The target is bacterial oligoendopeptidase F.

Target sequence: MENDIKKLDSFKGHLHTSSHTLLNCLLLEEELLMTLTKLYSYASLKESTDRTNPSIQANSSKISALWTKVHTALSFIHNEILIFGEGTIEKYLTEETKLEPFRKSLLEILQKRQHTLHPLQ

Starting minibinder sequence: SEEKLKRIKKLRELAKEFREVIKTAETSEEFKKKVQEVFEKYEDLIEKFPALKFQRKFAKQFMELAPLRILKPFIKEFVKIIKFLIEMEKAQ

Predicted starting complex, target first:
Amino acid sequence: MENDIKKLDSFKGHLHTSSHTLLNCLLLEEELLMTLTKLYSYASLKESTDRTNPSIQANSSKISALWTKVHTALSFIHNEILIFGEGTIEKYLTEETKLEPFRKSLLEILQKRQHTLHPLQ
Amino acid sequence: SEEKLKRIKKLRELAKEFREVIKTAETSEEFKKKVQEVFEKYEDLIEKFPALKFQRKFAKQFMELAPLRILKPFIKEFVKIIKFLIEMEKAQ
């Protein structure tokens, strides 16, 4: 987990460089978030079976602190995508077929920017 | 007891509601909204189970960042916890 968080530093400021760079960053994001999901599921089951164990409560606090750290470390991704030049996301999706599973989330980020600039609802 | 059976029935309803959100939501904003509505509808039930309270707290934070592709598997894990709680209630 900590090594993967440190790997994010190599991506900061570079998501516009190529479709491969964006893809690798998004795959790392996915890995981190899925690991957190599994850690939280484990902590939830342990808490339901042994609610009075201080060691279990300490683990839950550690997992919550880890989420905050990961959330903060991932925040640059959304911000950098928002400043992509027009058409860049569609270009990347054409160049790199492995980005297709990310299409909806990428377009949602861009739509939020347009919705903010054009509040029609 | 009647109270136990009522809790089991409510837990089954909760799991069904989350499965419907997983099946029908097409955007992360729609997903987040529908999940929050389920949390509100079943607040009294969730407050009775520490595991559900813990998962709800994390879900509110997690949904701030996660894309739809991650949100659906995440809520599937929540459903597995509900199923576990149903079996524990039956065993009591």

All structures and effects described here come from computation, not from experiment.

## Design 1: S28K + F58V

The starting binder is the first reference. Its S28, in helix 2, hydrogen-bonds to target E108, and its F58, in helix 3, rests against target Y40. Relative to the reference, S28K + F58V is predicted to disfavor complex formation.

K28 only grazes E108 and loses the hydrogen bonding, while V58 still meets Y40. Either the missing polar contact or the smaller side chain at 58 could be responsible.

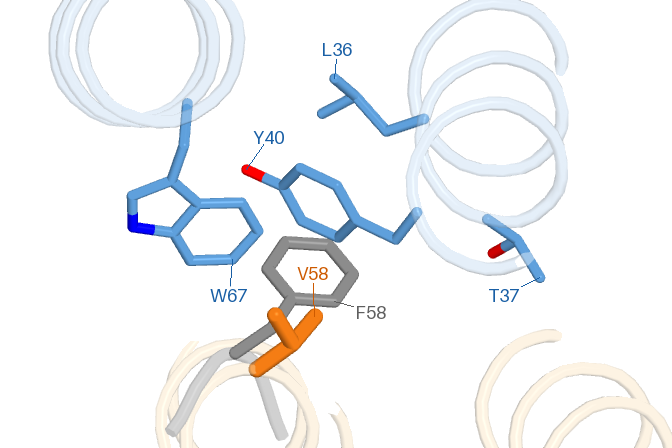
Binder F58V beside target L36, T37, Y40 and W67, with the old side chain gray, the new one orange and target residues blue. In every panel, a dashed line is a polar contact in that particular model; the text goes by what most predictions agree on, which may be fewer bonds.

## Design 2: L65I

Binder L65, in helix 3, touches target H71 and L74. Put simply, L65I is expected to make the binder stick about as tightly as before, so the reference stays.

I65 keeps H71 but no longer reaches L74, which suggests that the L74 contact contributes little.

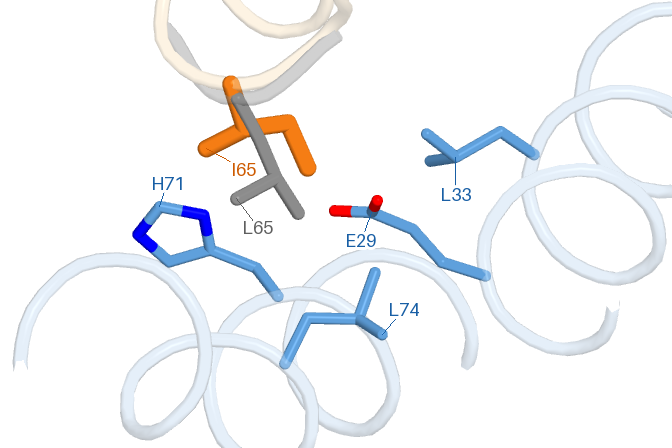
Binder L65I near target E29, L33, H71 and L74.

## Design 3: Q61N

Binder Q61, in helix 3, lies against target W67. Introducing Q61N is predicted to leave binding intact, and the reference is unchanged.

N61 still meets W67, and binder L65 picks up target L33. The shorter amide appears sufficient to cover this part of the tryptophan.

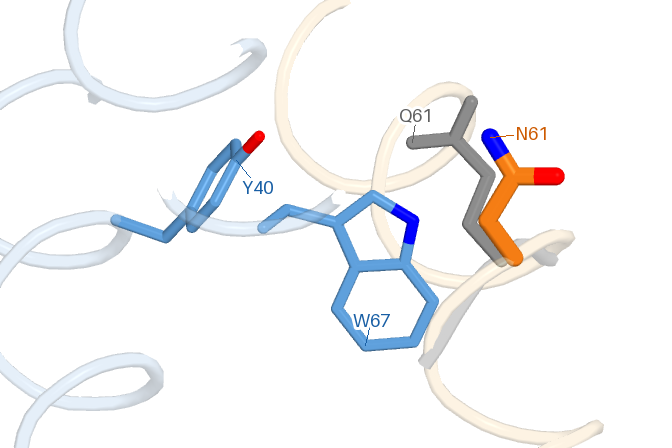
Binder Q61N with target Y40 and W67.

## Design 4: Q61Y + P73W

This pair enlarges binder Q61, next to target W67, and binder P73, which touches target M34 from helix 4. In the model, Q61Y + P73W seems to disfavor complex formation relative to the reference, and it is set aside.

Y61 stays on W67, and W73 spreads across target M34, T37 and K38. Elsewhere some contacts form, but binder F54, Q55 and R69 lose packing against target A43, S44 and F102, respectively. One or both large rings may shift the binder out of its fit.

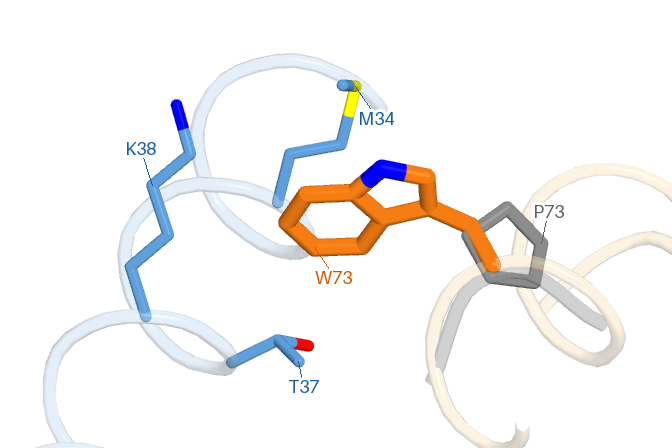
Binder P73W beside target M34, T37 and K38.

## Design 5: L65S

L65S puts a small polar residue where the binder's leucine meets target H71 and L74. The binder is predicted to stick much as before, and the reference stands.

S65 hydrogen-bonds to H71 and binder R69 to target S105, while some packing against target L33 and P101 disappears. Polar gains may offset nonpolar losses, or position 65 may simply be tolerant.

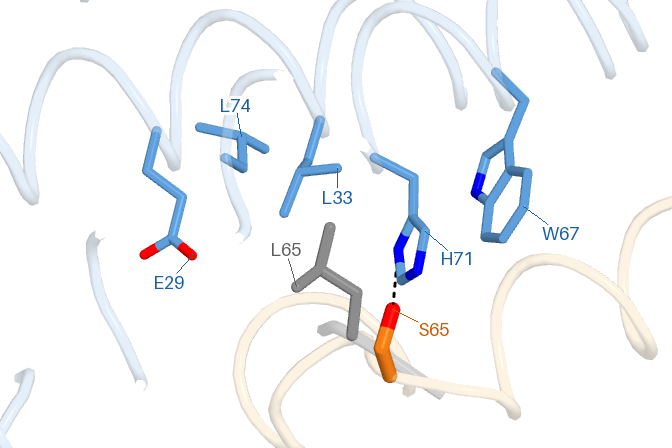
Binder L65S among target E29, L33, W67, H71 and L74.

## Design 6: F62S + I70V

Binder F62, in helix 3, contacts target L33 and W67, and binder I70, in helix 4, contacts target E30 and M34. Introducing F62S + I70V is computed to lower binding, so neither is kept.

S62 trades the ring's packing for a hydrogen bond to W67, whereas the new valine keeps the isoleucine's partners and adds L33. Losing the ring looks the likelier cause, although the pair cannot establish that.

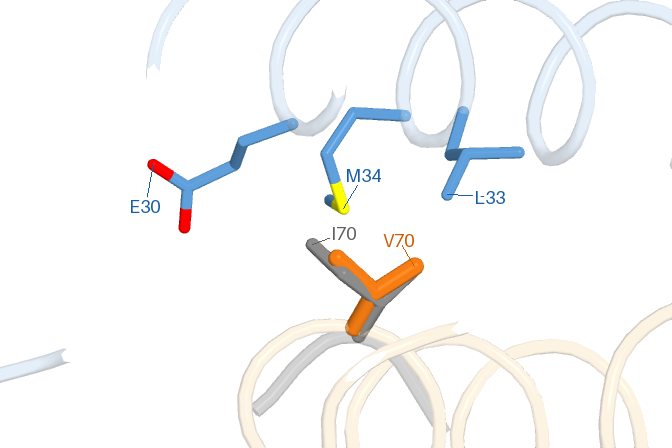
Binder I70V with target E30, L33 and M34.

## Design 7: E26M

E26 sits in a binder loop and only brushes target K104. E26M seems to leave predicted complex formation unaffected, and the reference remains.

M26 makes glancing contact with target K104 and E108. Neither side chain engages the target firmly, which probably explains why removing the charge matters so little.

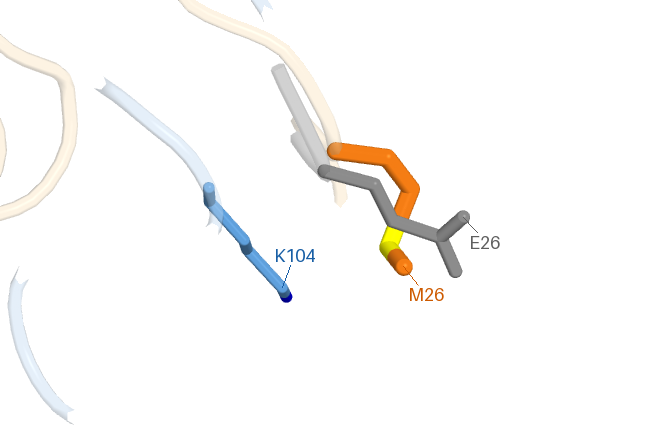
Binder E26M near target K104.

## Design 8: F54L

Binder F54, in helix 3, sits against target Y40, A43, S44 and S60. Put simply, F54L is predicted to make the binder stick more tightly, and this design becomes the reference.

L54 itself only skims target A43, S44, E47 and S60, and binder A51 loses S44. The gains lie farther along the helix: binder Q61 hydrogen-bonds to target Y40, and binder F62 now meets target T37 and Y40. The smaller hydrophobic residue may let the helix settle better around Y40. A substitution is therefore worth judging by its neighbors' contacts as well as its own.

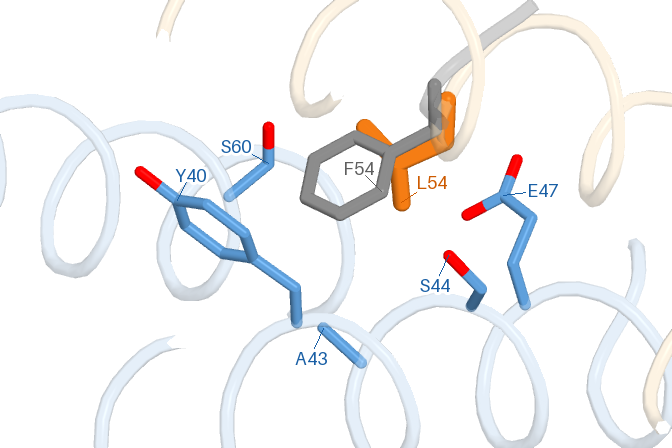
Binder F54L among target Y40, A43, S44, E47 and S60.

## Design 9: F62V

In the new reference, binder F62 reaches target L33, L36, T37, Y40 and W67. Introducing F62V is expected to lower binding, so phenylalanine stays.

V62 retains only Y40 and W67. Valine is hydrophobic but apparently too short to fill this broad patch, a reading that also fits the earlier design containing F62S.

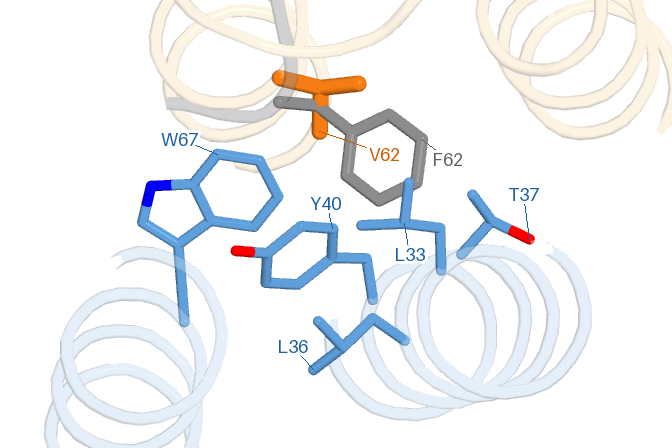
Binder F62V facing target L33, L36, T37, Y40 and W67.

## Design 10: F84H

Binder F84, in helix 4, covers target L45 and T49. Relative to the reference, F84H seems to leave modelled complex formation unaffected, and it is not adopted.

H84 holds L45 and lets go of T49. A smaller, more polar ring apparently suffices at this end of the interface.

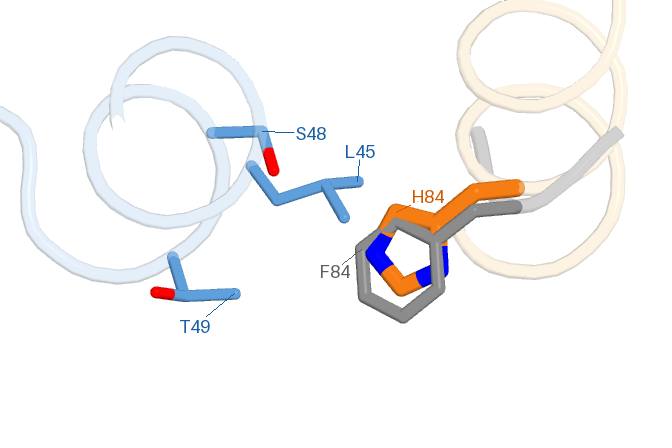
Binder F84H beside target L45, S48 and T49.

## Design 11: R69H + F74Y

In binder helix 4, R69 forms a salt bridge with target E30, touches target F102 and hydrogen-bonds to target S105. Binder F74 meets target T37 and Y40. R69H + F74Y is predicted to make the binder stick less tightly and is dropped.

H69 keeps F102 and S105 but loses the salt bridge, as suits a shorter, mostly neutral side chain. Y74 keeps the same partners. Binder E77 loses target S41, while binder E26 gains a salt bridge to target K104. The broken E30 pairing is a plausible cause, though the added hydroxyl at 74 may contribute.

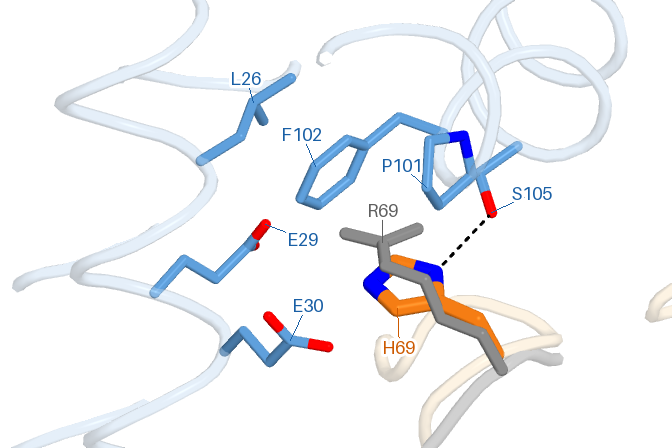
Binder R69H near target E30, P101, F102 and S105.

## Design 12: L5E + R56K

Neither binder L5, in helix 1, nor binder R56, in helix 3, has a lasting contact with the target. Introducing L5E + R56K is expected to leave binding intact, and the reference holds.

The new residues do not engage the target either, which probably explains the result. Binder F62 loses target T37 at no evident cost.

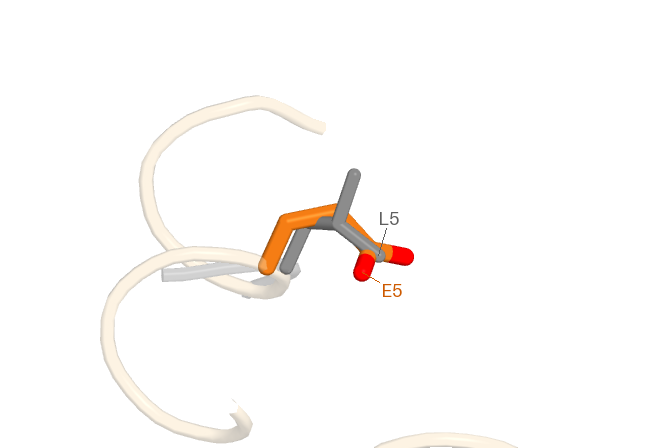
Binder L5E, with no target residue near enough to draw.

## Design 13: A51G + F58I

In binder helix 3, A51 touches target S48, and F58 lies against target Y40 and I63. Compared with the reference, A51G + F58I is computed to disfavor complex formation and is not kept.

G51 only skims target S44 and S48. I58 keeps the ring's partners, yet binder Q61 loses its hydrogen bond to Y40 and binder F62 loses target L33 and T37. Glycine may loosen the helix, or the branched isoleucine may seat it differently.

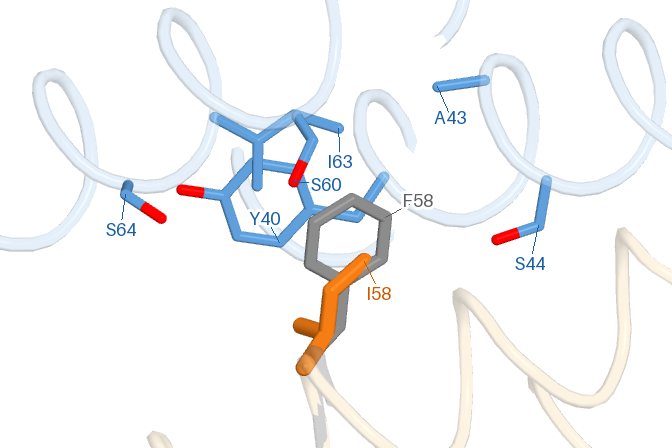
Binder F58I among target Y40, A43, S44, S60, I63 and S64.

## Design 14: V38I + L65I

Binder V38, in helix 2, makes no consistent target contact, while binder L65 now touches target W67, H71 and L74. V38I + L65I is predicted to make the binder stick more tightly, and both join F54L in the reference.

I38 remains off the interface, I65 keeps W67 and H71, and binder A51 regains target S44. These contacts do little to explain the gain. L65I alone is neutral in design 2, hinting that I38 helps through the binder's internal packing, but that design lacks F54L, so the credit stays uncertain.

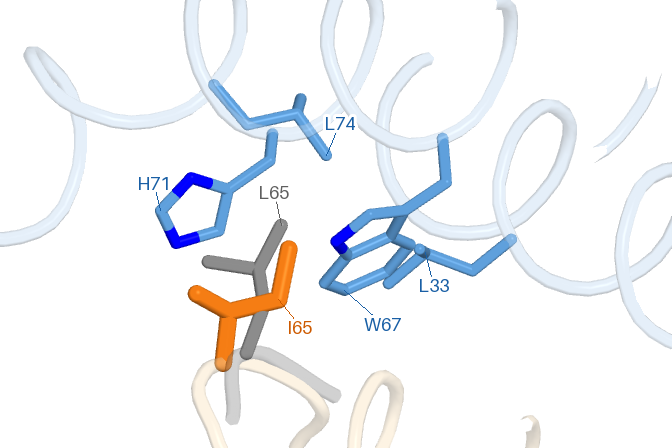
Binder L65I with target L33, W67, H71 and L74.

## Design 15: I70P

Binder I70, near the start of helix 4, contacts target E30, L33 and M34. Introducing I70P is predicted to raise binding, and it is carried into the reference.

P70 touches only L33, and some packing elsewhere is lost. New backbone hydrogen bonds link binder Q55 to target S44 and binder E29 to target E108, although the latter pair also brings like charges close. Proline is often tolerated in a helix's first turn, and its rigidity may position the neighboring helices favorably.

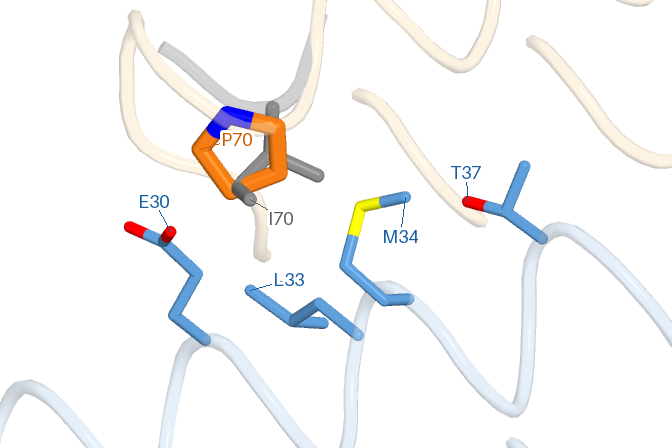
Binder I70P beside target E30, L33, M34 and T37.

## Design 16: F58V

Binder F58 now rests on target Y40, A43 and I63. Relative to the reference, F58V on its own is predicted to strongly disfavor complex formation, so F58 stays.

V58 reaches only Y40. Binder Q55 loses its backbone hydrogen bond to target S44, and binder Q61 its bond to Y40, despite some new packing elsewhere. The ring probably both fills this site and supports the hydrogen bonds around it, consistent with the earlier pairs containing F58V or F58I.

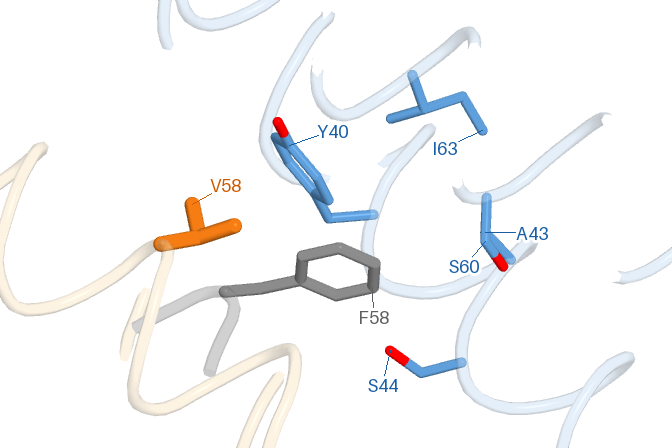
Binder F58V facing target Y40, A43, S44, S60 and I63.

## Design 17: F58K + F62Q

This pair puts polar side chains in place of binder F58, on target Y40, A43 and I63, and binder F62, on target L33, L36 and Y40. Put simply, F58K + F62Q is expected to make the binder stick far less tightly, and the reference is retained.

The model cannot place this binder reliably, so no new contacts can be described. Burying a charge and an amide against a largely nonpolar surface is probably costly, especially with both rings gone.

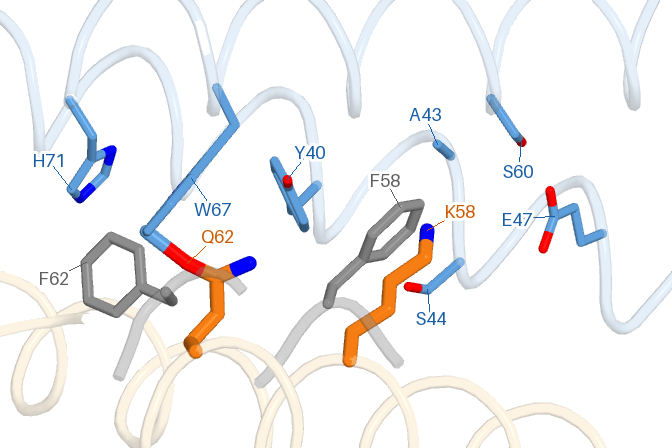
Binder F58K + F62Q with target residues including Y40, A43, S44 and W67.

## The resulting binder

The best design overall is design 15, which carries V38I + F54L + L65I + I70P. Its interface is modelled with confidence, and its predicted binding is far better than that of the start.

Final sequence: SEEKLKRIKKLRELAKEFREVIKTAETSEEFKKKVQEIFEKYEDLIEKFPALKLQRKFAKQFMEIAPLRPLKPFIKEFVKIIKFLIEMEKAQ

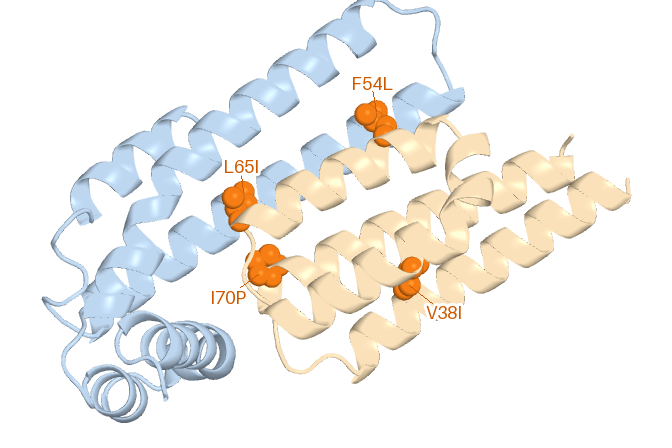
The whole final complex, with the target pale blue, the binder pale orange and side chains that differ from the start as orange spheres.

The predictions favor a binder built around large aromatic side chains in helix 3: F58 against target Y40, A43 and I63, and F62 against target L33, L36 and Y40. Polar residues flank them, with binder Q55 hydrogen-bonding to target S44 and binder Q61 to target Y40 and S64. Binder R69, paired with target E30, and binder S28, bonded to target E108, also look worth keeping, though each is changed only alongside another substitution.

Around this core, the predictions prefer leucine to phenylalanine at binder position 54, proline at 70, and isoleucines at 38 and 65 taken together. Binder positions 26, 65 and 84 tolerate changes in polarity. The main thing to avoid is a small or polar side chain at 58 or 62, and the predictions also weigh against adding bulky rings at 61 and 73 together.